# Side-chain substitutions in a minibinder against a Methylobacterium DUF6883 domain-containing protein

Target sequence: MRTSSDPQGAASDLAVDPTKITAYLLNVDHPEGGAKARFFIARGFDPGVVAIFIAAVRQHAVALHFVRDVSNEYGVKRVYEGPLACPDGTVPHVRSVWHTTPGSSMRMLVTAYPIGDPARGGTV

Starting binder, a 90-residue minibinder: SIDFAALSKDQRDEVYDKMEDYKDELKEEIKKILGEKNKKLRQKAKDYVQFNFDYIYDEFFEAEGGFDYHLNMEERRRIREERKARRAAQ

The predicted pose of the binder on its target:
């Protein structure tokens, strides 16, 4: 029997479109995502090995990092903030944003980017 | 205090356009200040500007009708460029 004690969802309810990674989040040439890609690649993420990035963001989207849900007629936007485990061994403070359309139980990764860590007074 | 959720769609679009214009201007000023002598530092500074605006957009523009700023980025860019071109032709 499998039960979820985490109201923010289990890892099996999380999905990442590999094209979101290759075309946007690890694509330095993307007009709006290039900054994000440069950051993540500097942390050791390889655009040729998207599975590592996917695993990292799935591990980031946990109850401890939950910030808020925002609901409307298009679904639910969910925000997580906390340390992201990176291949270079660092754990920068990152926001990941996920979305669930009405009638779906899957949360799809929308974006991720570094933010300031209020607890440490740090910046990206 | 202004509640962004209480603004009309047109008002929010105008604020978004102004913020995008300001972001672009700030990146250009950083380029002018730092010049060509350190391209890595210049790029990092511009990337920091982008991350702060991404955060601001998530905090203030996740309202109804535009539920996901990041999912609609290309369409928003296209519409903004159309508005800018129309104003410039007037």
């Amino acid at each position: 029997m499998r039960t979820s004690s985490d109201p923010q969802g289990a890892a099996s309810d999380l999905a990442v479109d590999p094209t979101k990674i290759t075309a946007y989040l690890l694509n330095v040439d993307h007009p709006e995502g290039g900054a994000k890609a440069r950051f993540f690649i500097a942390r050791g993420f390889d655009p040729g090995v998207v599975a590592i990035f996917i695993a990292a963001v799935r591990q980031h989207a946990v109850a401890l990092h939950f910030v808020r849900d925002v609901s409307n007629e298009y679904g639910v936007k969910r925000v997580y903030e906390g340390p992201l485990a990176c291949p270079d061994g660092t754990v920068p403070h990152v926001r990941s944003v996920w979305h669930t359309t009405p009638g779906s139980s899957m949360r799809m990764l929308v974006t991720a980017y570094p933010i300031g860590d209020p607890a440490r007074g740090g910046t990206v | 205090s202004i509640d962004f959720a209480a603004l009309s769609k047109d008002q929010r679009d105008e604020v978004y356009d102004k913020m995008e214009d300001y972001k672009d201007e700030l990146k250009e000023e950083i380029k002018k200040i730092l010049g060509e002598k350190n391209k890595k530092l210049r790029q990092k500074a511009k990337d920091y500007v982008q991350f702060n605006f991404d955060y601001i957009y998530d905090e203030f523009f996740e309202a109804e009708g535009g539920f996901d700023y990041h999912l609609n980025m290309e369409e928003r860019r296209r519409i903004r460029e159309e508005r800018k071109a129309r104003r410039a032709a007037q």

Every structure and every change in binding described here comes from prediction, not from measurement.

## Helix 2 and the loop that follows it

The first mutant combines F51I and Y55D, and their predicted effect on binding is negative. In helix 2 of the binder, F51 rests against the target's A35, K36, F39 and P114, whereas the smaller isoleucine reaches only A35 and P114. Binder D55 forms a salt bridge with target R95, where the tyrosine merely packed, but binder E59 loses its bridge to target R68. The new charge pair may not make up for these losses.

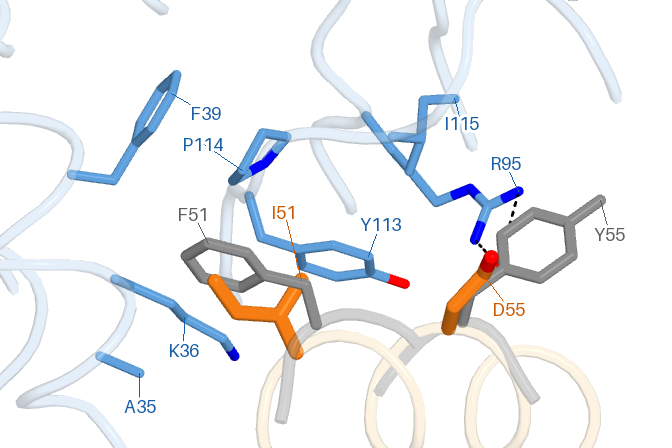
F51I and Y55D near target A35, K36, F39, R95 and P114, with old side chains in gray, new ones in orange and target residues in blue. Here and below, any dashes link polar atoms that lie close in one sampled model; the text counts only contacts that most of the models share.

For F51N, F60Y and M73D together, the predicted outcome against the current lead, still the starting binder, is a large loss. Of the phenylalanine's target partners, the polar N51 keeps only P114. In the binder's helix 3, M73 lies against target Y24 and E32, and aspartate there brings a negative charge close to that glutamate. Binder position 60 makes no lasting contact with either side chain. Lost packing and charge repulsion probably both contribute, and the binder shifts on the target.

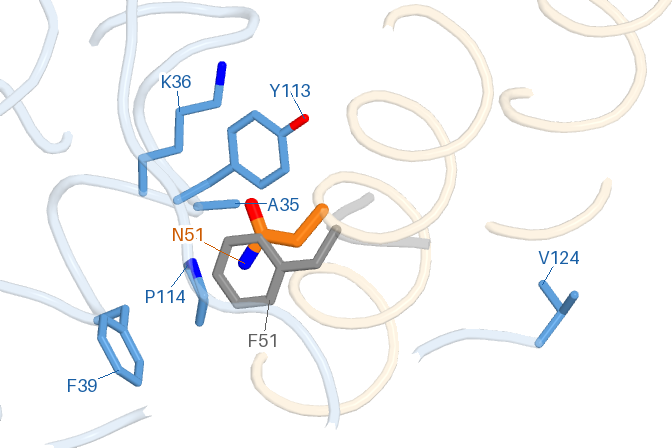
F51N with target A35, K36, F39 and P114.

Next is the binder carrying F67M and D68N, which is predicted to roughly match the current lead. These loop residues of the binder only graze the target, at N72 and V110 respectively. The methionine settles against target Y74 and the asparagine against target K77. With little to lose in this pose, the loop seems tolerant, but the substitutions are not kept.

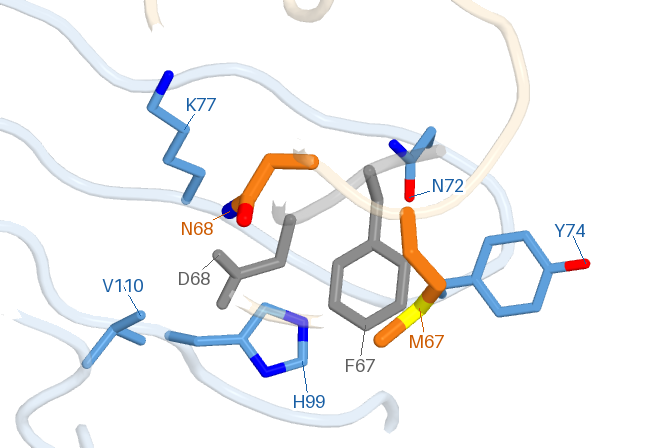
F67M and D68N with target N72, Y74, K77 and V110.

As for F51I with D54K, the binder ends up binding far worse in the model. Isoleucine again gives up target K36 and F39. Binder D54 forms a salt bridge with K36 and a backbone hydrogen bond to target Y113, while lysine keeps only the packing on Y113. The pose moves, and binder D58 loses its bridge to target K77. Since F51I also appears in a milder loss, the charge reversal is a plausible source of further harm.

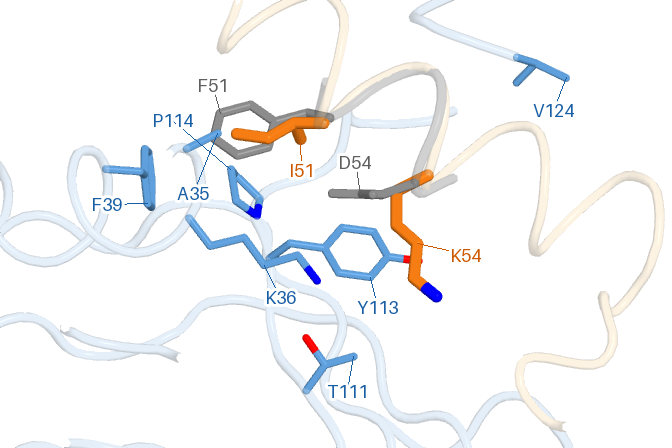
F51I and D54K with target A35, K36, F39, Y113 and P114.

The effect of K39P and N52E on predicted binding is positive. Neither of these helix 2 positions holds a steady contact in the starting binder. E52 now forms a salt bridge with target R120, and binder H70 gains a hydrogen bond to target K36. The added charge pair is a reasonable explanation, although P39, which stays off the target, could act through the shape of the helix. This mutant becomes the current lead.

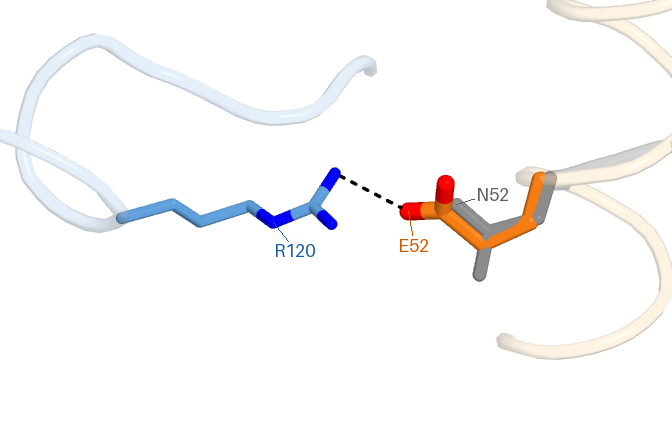
N52E with target R120.

## Contacts along helices 2 and 3

With the new lead as the point of comparison, the computed outcome for Q43A and L71Y is a loss. Alanine removes the packing of binder Q43 on target R38. Binder L71, in helix 3, fits against the target's Y74, H99 and V110, but tyrosine only brushes V110. The larger, rigid ring may not suit that space, and the pose shifts, breaking the hydrogen bond from binder H70 to target K36.

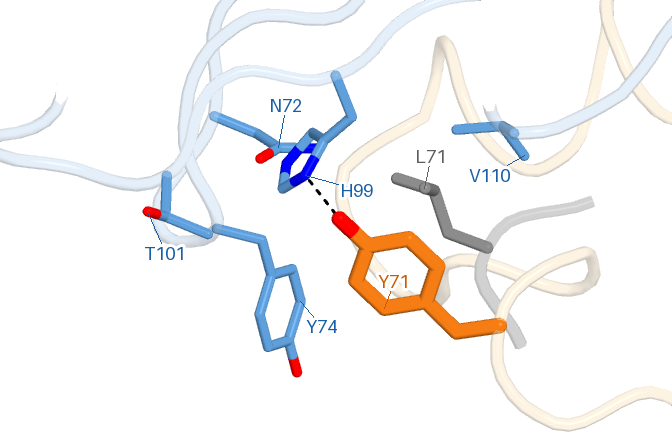
L71Y with target Y74, H99 and V110.

A mutant carrying F51L and D58G underperforms the current lead in predicted binding. Leucine preserves most of the packing at binder position 51 but misses target F39, as isoleucine and asparagine do. Binder D58 bridges the target's K77 and R95 and hydrogen-bonds to its Y113. Glycine has no side chain to do any of this and also tends to destabilize helices, so either substitution could be costly.

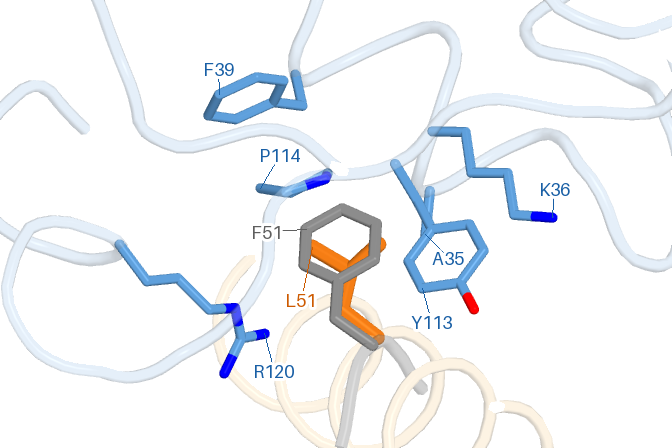
F51L with target A35, K36, F39 and P114.

With E62F and R77Y, the binder is expected to bind worse. Binder E62 pairs with the target's R68 and K77, on neighboring strands, while binder R77 pairs with E32 in a target loop. The aromatic replacements retain some packing, F62 on target K77 and Y77 on target P31, but cannot form salt bridges. The pose shifts as well, and ring packing appears to be a poor exchange for complementary charge.

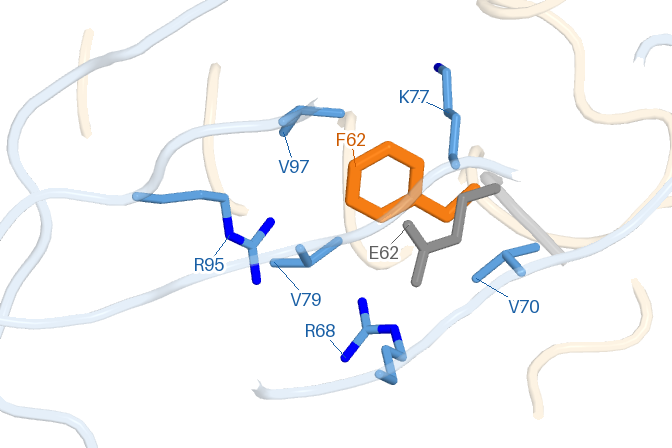
E62F with target R68, V70 and K77.

The modelled effect of Y22K, F67S and H70E is negative. Binder position 22, in helix 1, stays out of contact, and S67 only skims target H99. At binder position 70, glutamate trades the histidine's contacts with target K36, T111 and Y113 for a salt bridge to target K20. Meanwhile, binder L71 comes away from target H99 and V110. That loosening may matter, but the three substitutions cannot be judged separately.

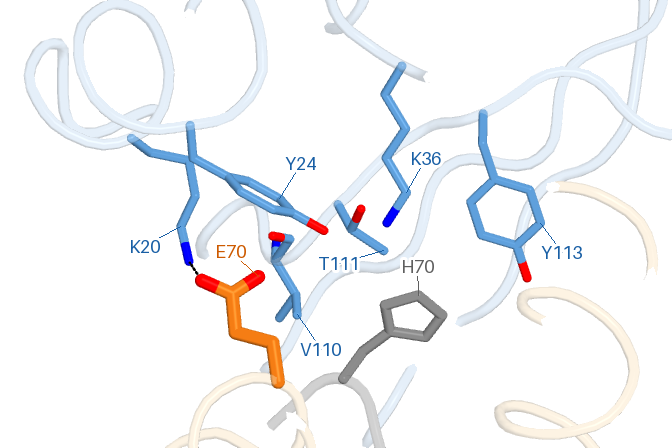
H70E with target K20, K36, T111 and Y113.

Measured against the current lead in the model, D58N, E62D and L71G amount to a loss. Binder N58 is close to aspartate in size but uncharged, and it only packs on target R95. The shorter D62 still pairs with target K77 but no longer with R68. G71 loses all of the leucine's contacts, and the pose moves. Charge, reach and hydrophobic bulk are reduced at once, and any of them could account for the result.

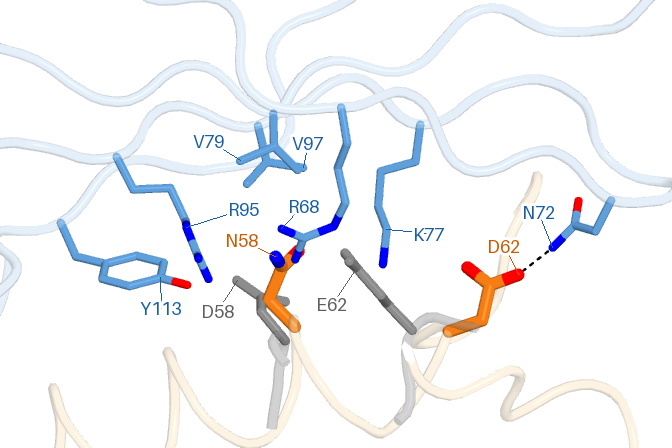
D58N and E62D with target R68, K77, R95 and Y113.

The binder carrying D54E and E59A is predicted to underperform the current lead. Its E54 preserves the salt bridge to target K36, although the backbone hydrogen bond to target Y113 disappears. Alanine at binder position 59 removes bridges to target R68 and R95, along with an unfavorable approach to target E81. The lost attractions seem to outweigh that relief.

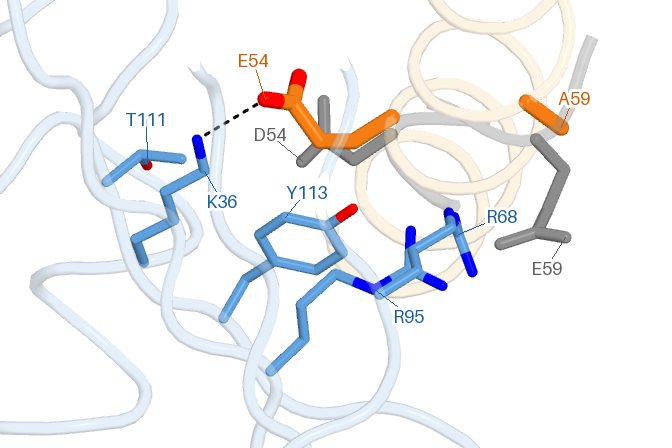
D54E and E59A with target K36, R68, R95 and Y113.

As for A45L, Y57L and H70E, the binder ends up with better predicted binding. Positions 45 and 57 of its helix 2 make no steady target contact before or after, though leucines could change how the binder itself packs. In a shifted pose, E70 bridges to target K20, packs on Y24 and H30, and hydrogen-bonds to H30. The binder's F67 also comes to rest on target V70 and N72.

H70E is part of an earlier loss, where F67S accompanies it, so its value may depend on the surrounding residues. All three substitutions pass into the current lead.

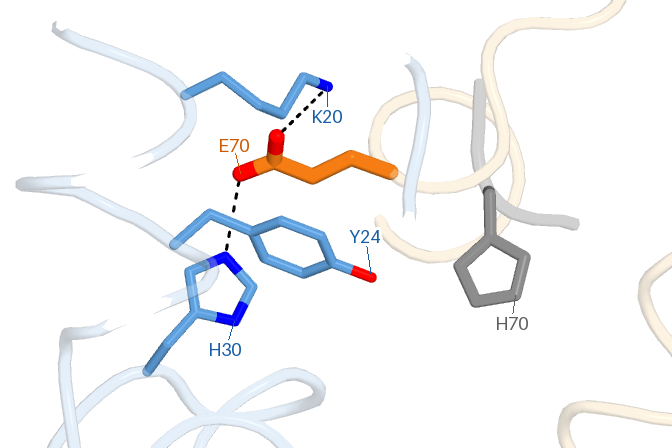
H70E with target K20, Y24 and H30, with the old binder laid onto the new pose.

## The binder's loop and the surrounding helices

The predicted effect of Q43E and R77F on binding is strongly negative. Binder E43 loses the glutamine's contact with target R38, even though the charges are opposite. Binder F77 leaves target P31, where the arginine packs, and only grazes target E32. Elsewhere, binder F67 slips off target V70. These modest changes do not fully explain so large a drop.

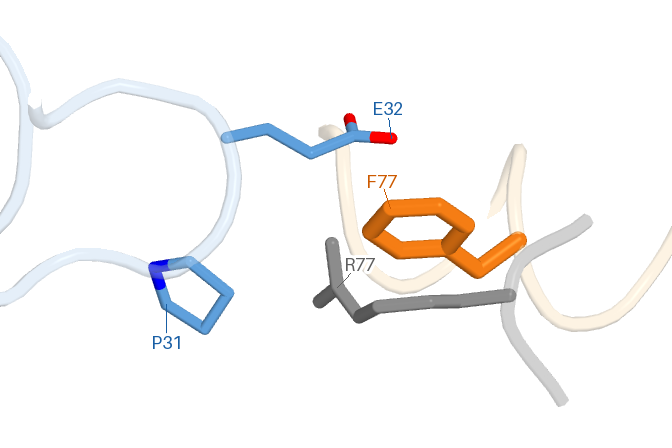
R77F with target P31 and E32.

For Y55E, E62A and F67L, the computed outcome relative to the current lead is a large loss. In the lead, binder F67 nestles among the target's V70, N72, G75, V76, K77 and H99, while leucine packs only on Y74. Binder E55 gains a backbone hydrogen bond to target R95 but gives up the tyrosine's packing on R95 and Y113. A62 cannot bridge to target R68 or K77. The pose shifts, probably because several anchors weaken together.

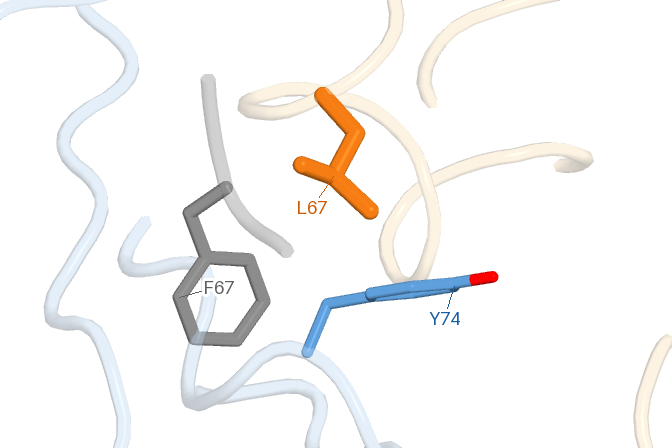
F67L with target Y74, with the old binder laid onto the new pose.

A mutant carrying K31D and I33E outperforms the current lead in predicted binding. Both positions lie in the binder's helix 1 and make no steady contact before or after, so contacts do not explain the gain. A more negative binder might be drawn to the target's lysine- and arginine-rich site from a distance, but that is conjecture. Both substitutions are carried forward.

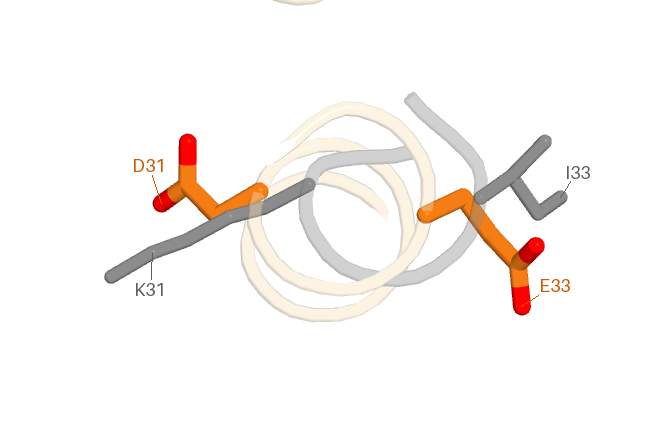
K31D and I33E, with no target residue close enough to be drawn.

With F67S and N72E, the binder is expected to bind far worse. The small, polar serine abandons the ring's broad contact with the target, only brushing H99. Binder position 72, in helix 3, makes no steady contact in either form. The pose shifts and binder E62 loses its bridge to target K77, which suggests that the phenylalanine helps hold the nearby interface in place.

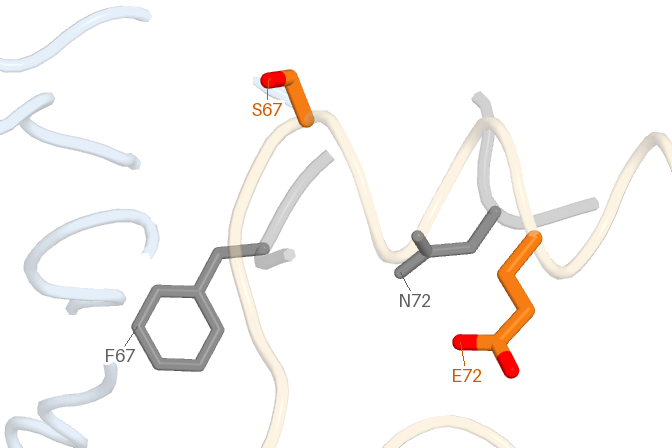
F67S and N72E, with the old binder laid onto the new pose and no target residue close enough to be drawn.

The effect of K44E and F67S on modelled binding is strongly negative. Binder position 44 stays off the target, and S67 has no lasting contact. Binder Y55 also leaves target Y113, and binder D58 loses a backbone hydrogen bond to target K77. F67S gives a large loss from this lead with either partner, so removal of the ring is the likeliest cause.

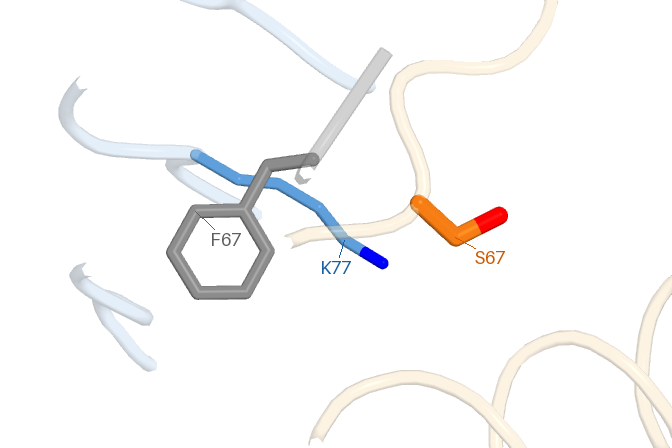
F67S with target K77, with the old binder laid onto the new pose.

## What this target wants from a binder

The best design overall carries K31D, I33E, K39P, A45L, N52E, Y57L and H70E. It is predicted to bind far better than the starting binder, with a confidently modelled interface.

Final sequence: SIDFAALSKDQRDEVYDKMEDYKDELKEEIDKELGEKNPKLRQKLKDYVQFEFDYILDEFFEAEGGFDYELNMEERRRIREERKARRAAQ

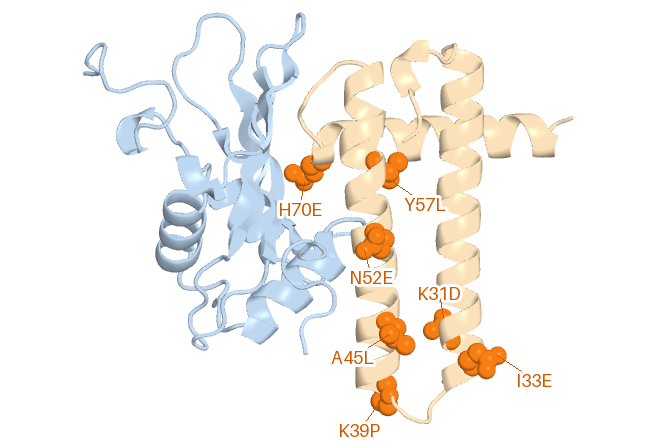
The final complex, with the target in pale blue, the binder in pale orange and the side chains that differ from the start as orange spheres.

The predictions favor acidic binder residues facing the target's basic ones: D47 with R38, D54 with K36, D58 with K77 and R95, E62 with R68 and K77, and D68 and E70 with K20. Binder E52 is retained, though its bridge to target R120 is not a steady part of the final interface.

They also favor aromatic packing. Binder F51 covers the target's A35, K36, F39 and P114, and binder Y55 lies on its R95, Y113 and I115. Binder F67 looks replaceable at first but appears central once it sits between target V70 and H99.

The predictions argue against smaller side chains at those aromatic positions, against removing or reversing the charges at binder positions 54, 58 and 62, and against an acid at binder position 73, beside target E32. Mutants that replace binder Q43, L71 or R77 also fare worse. Because every mutant combines substitutions, each of these preferences is an inference.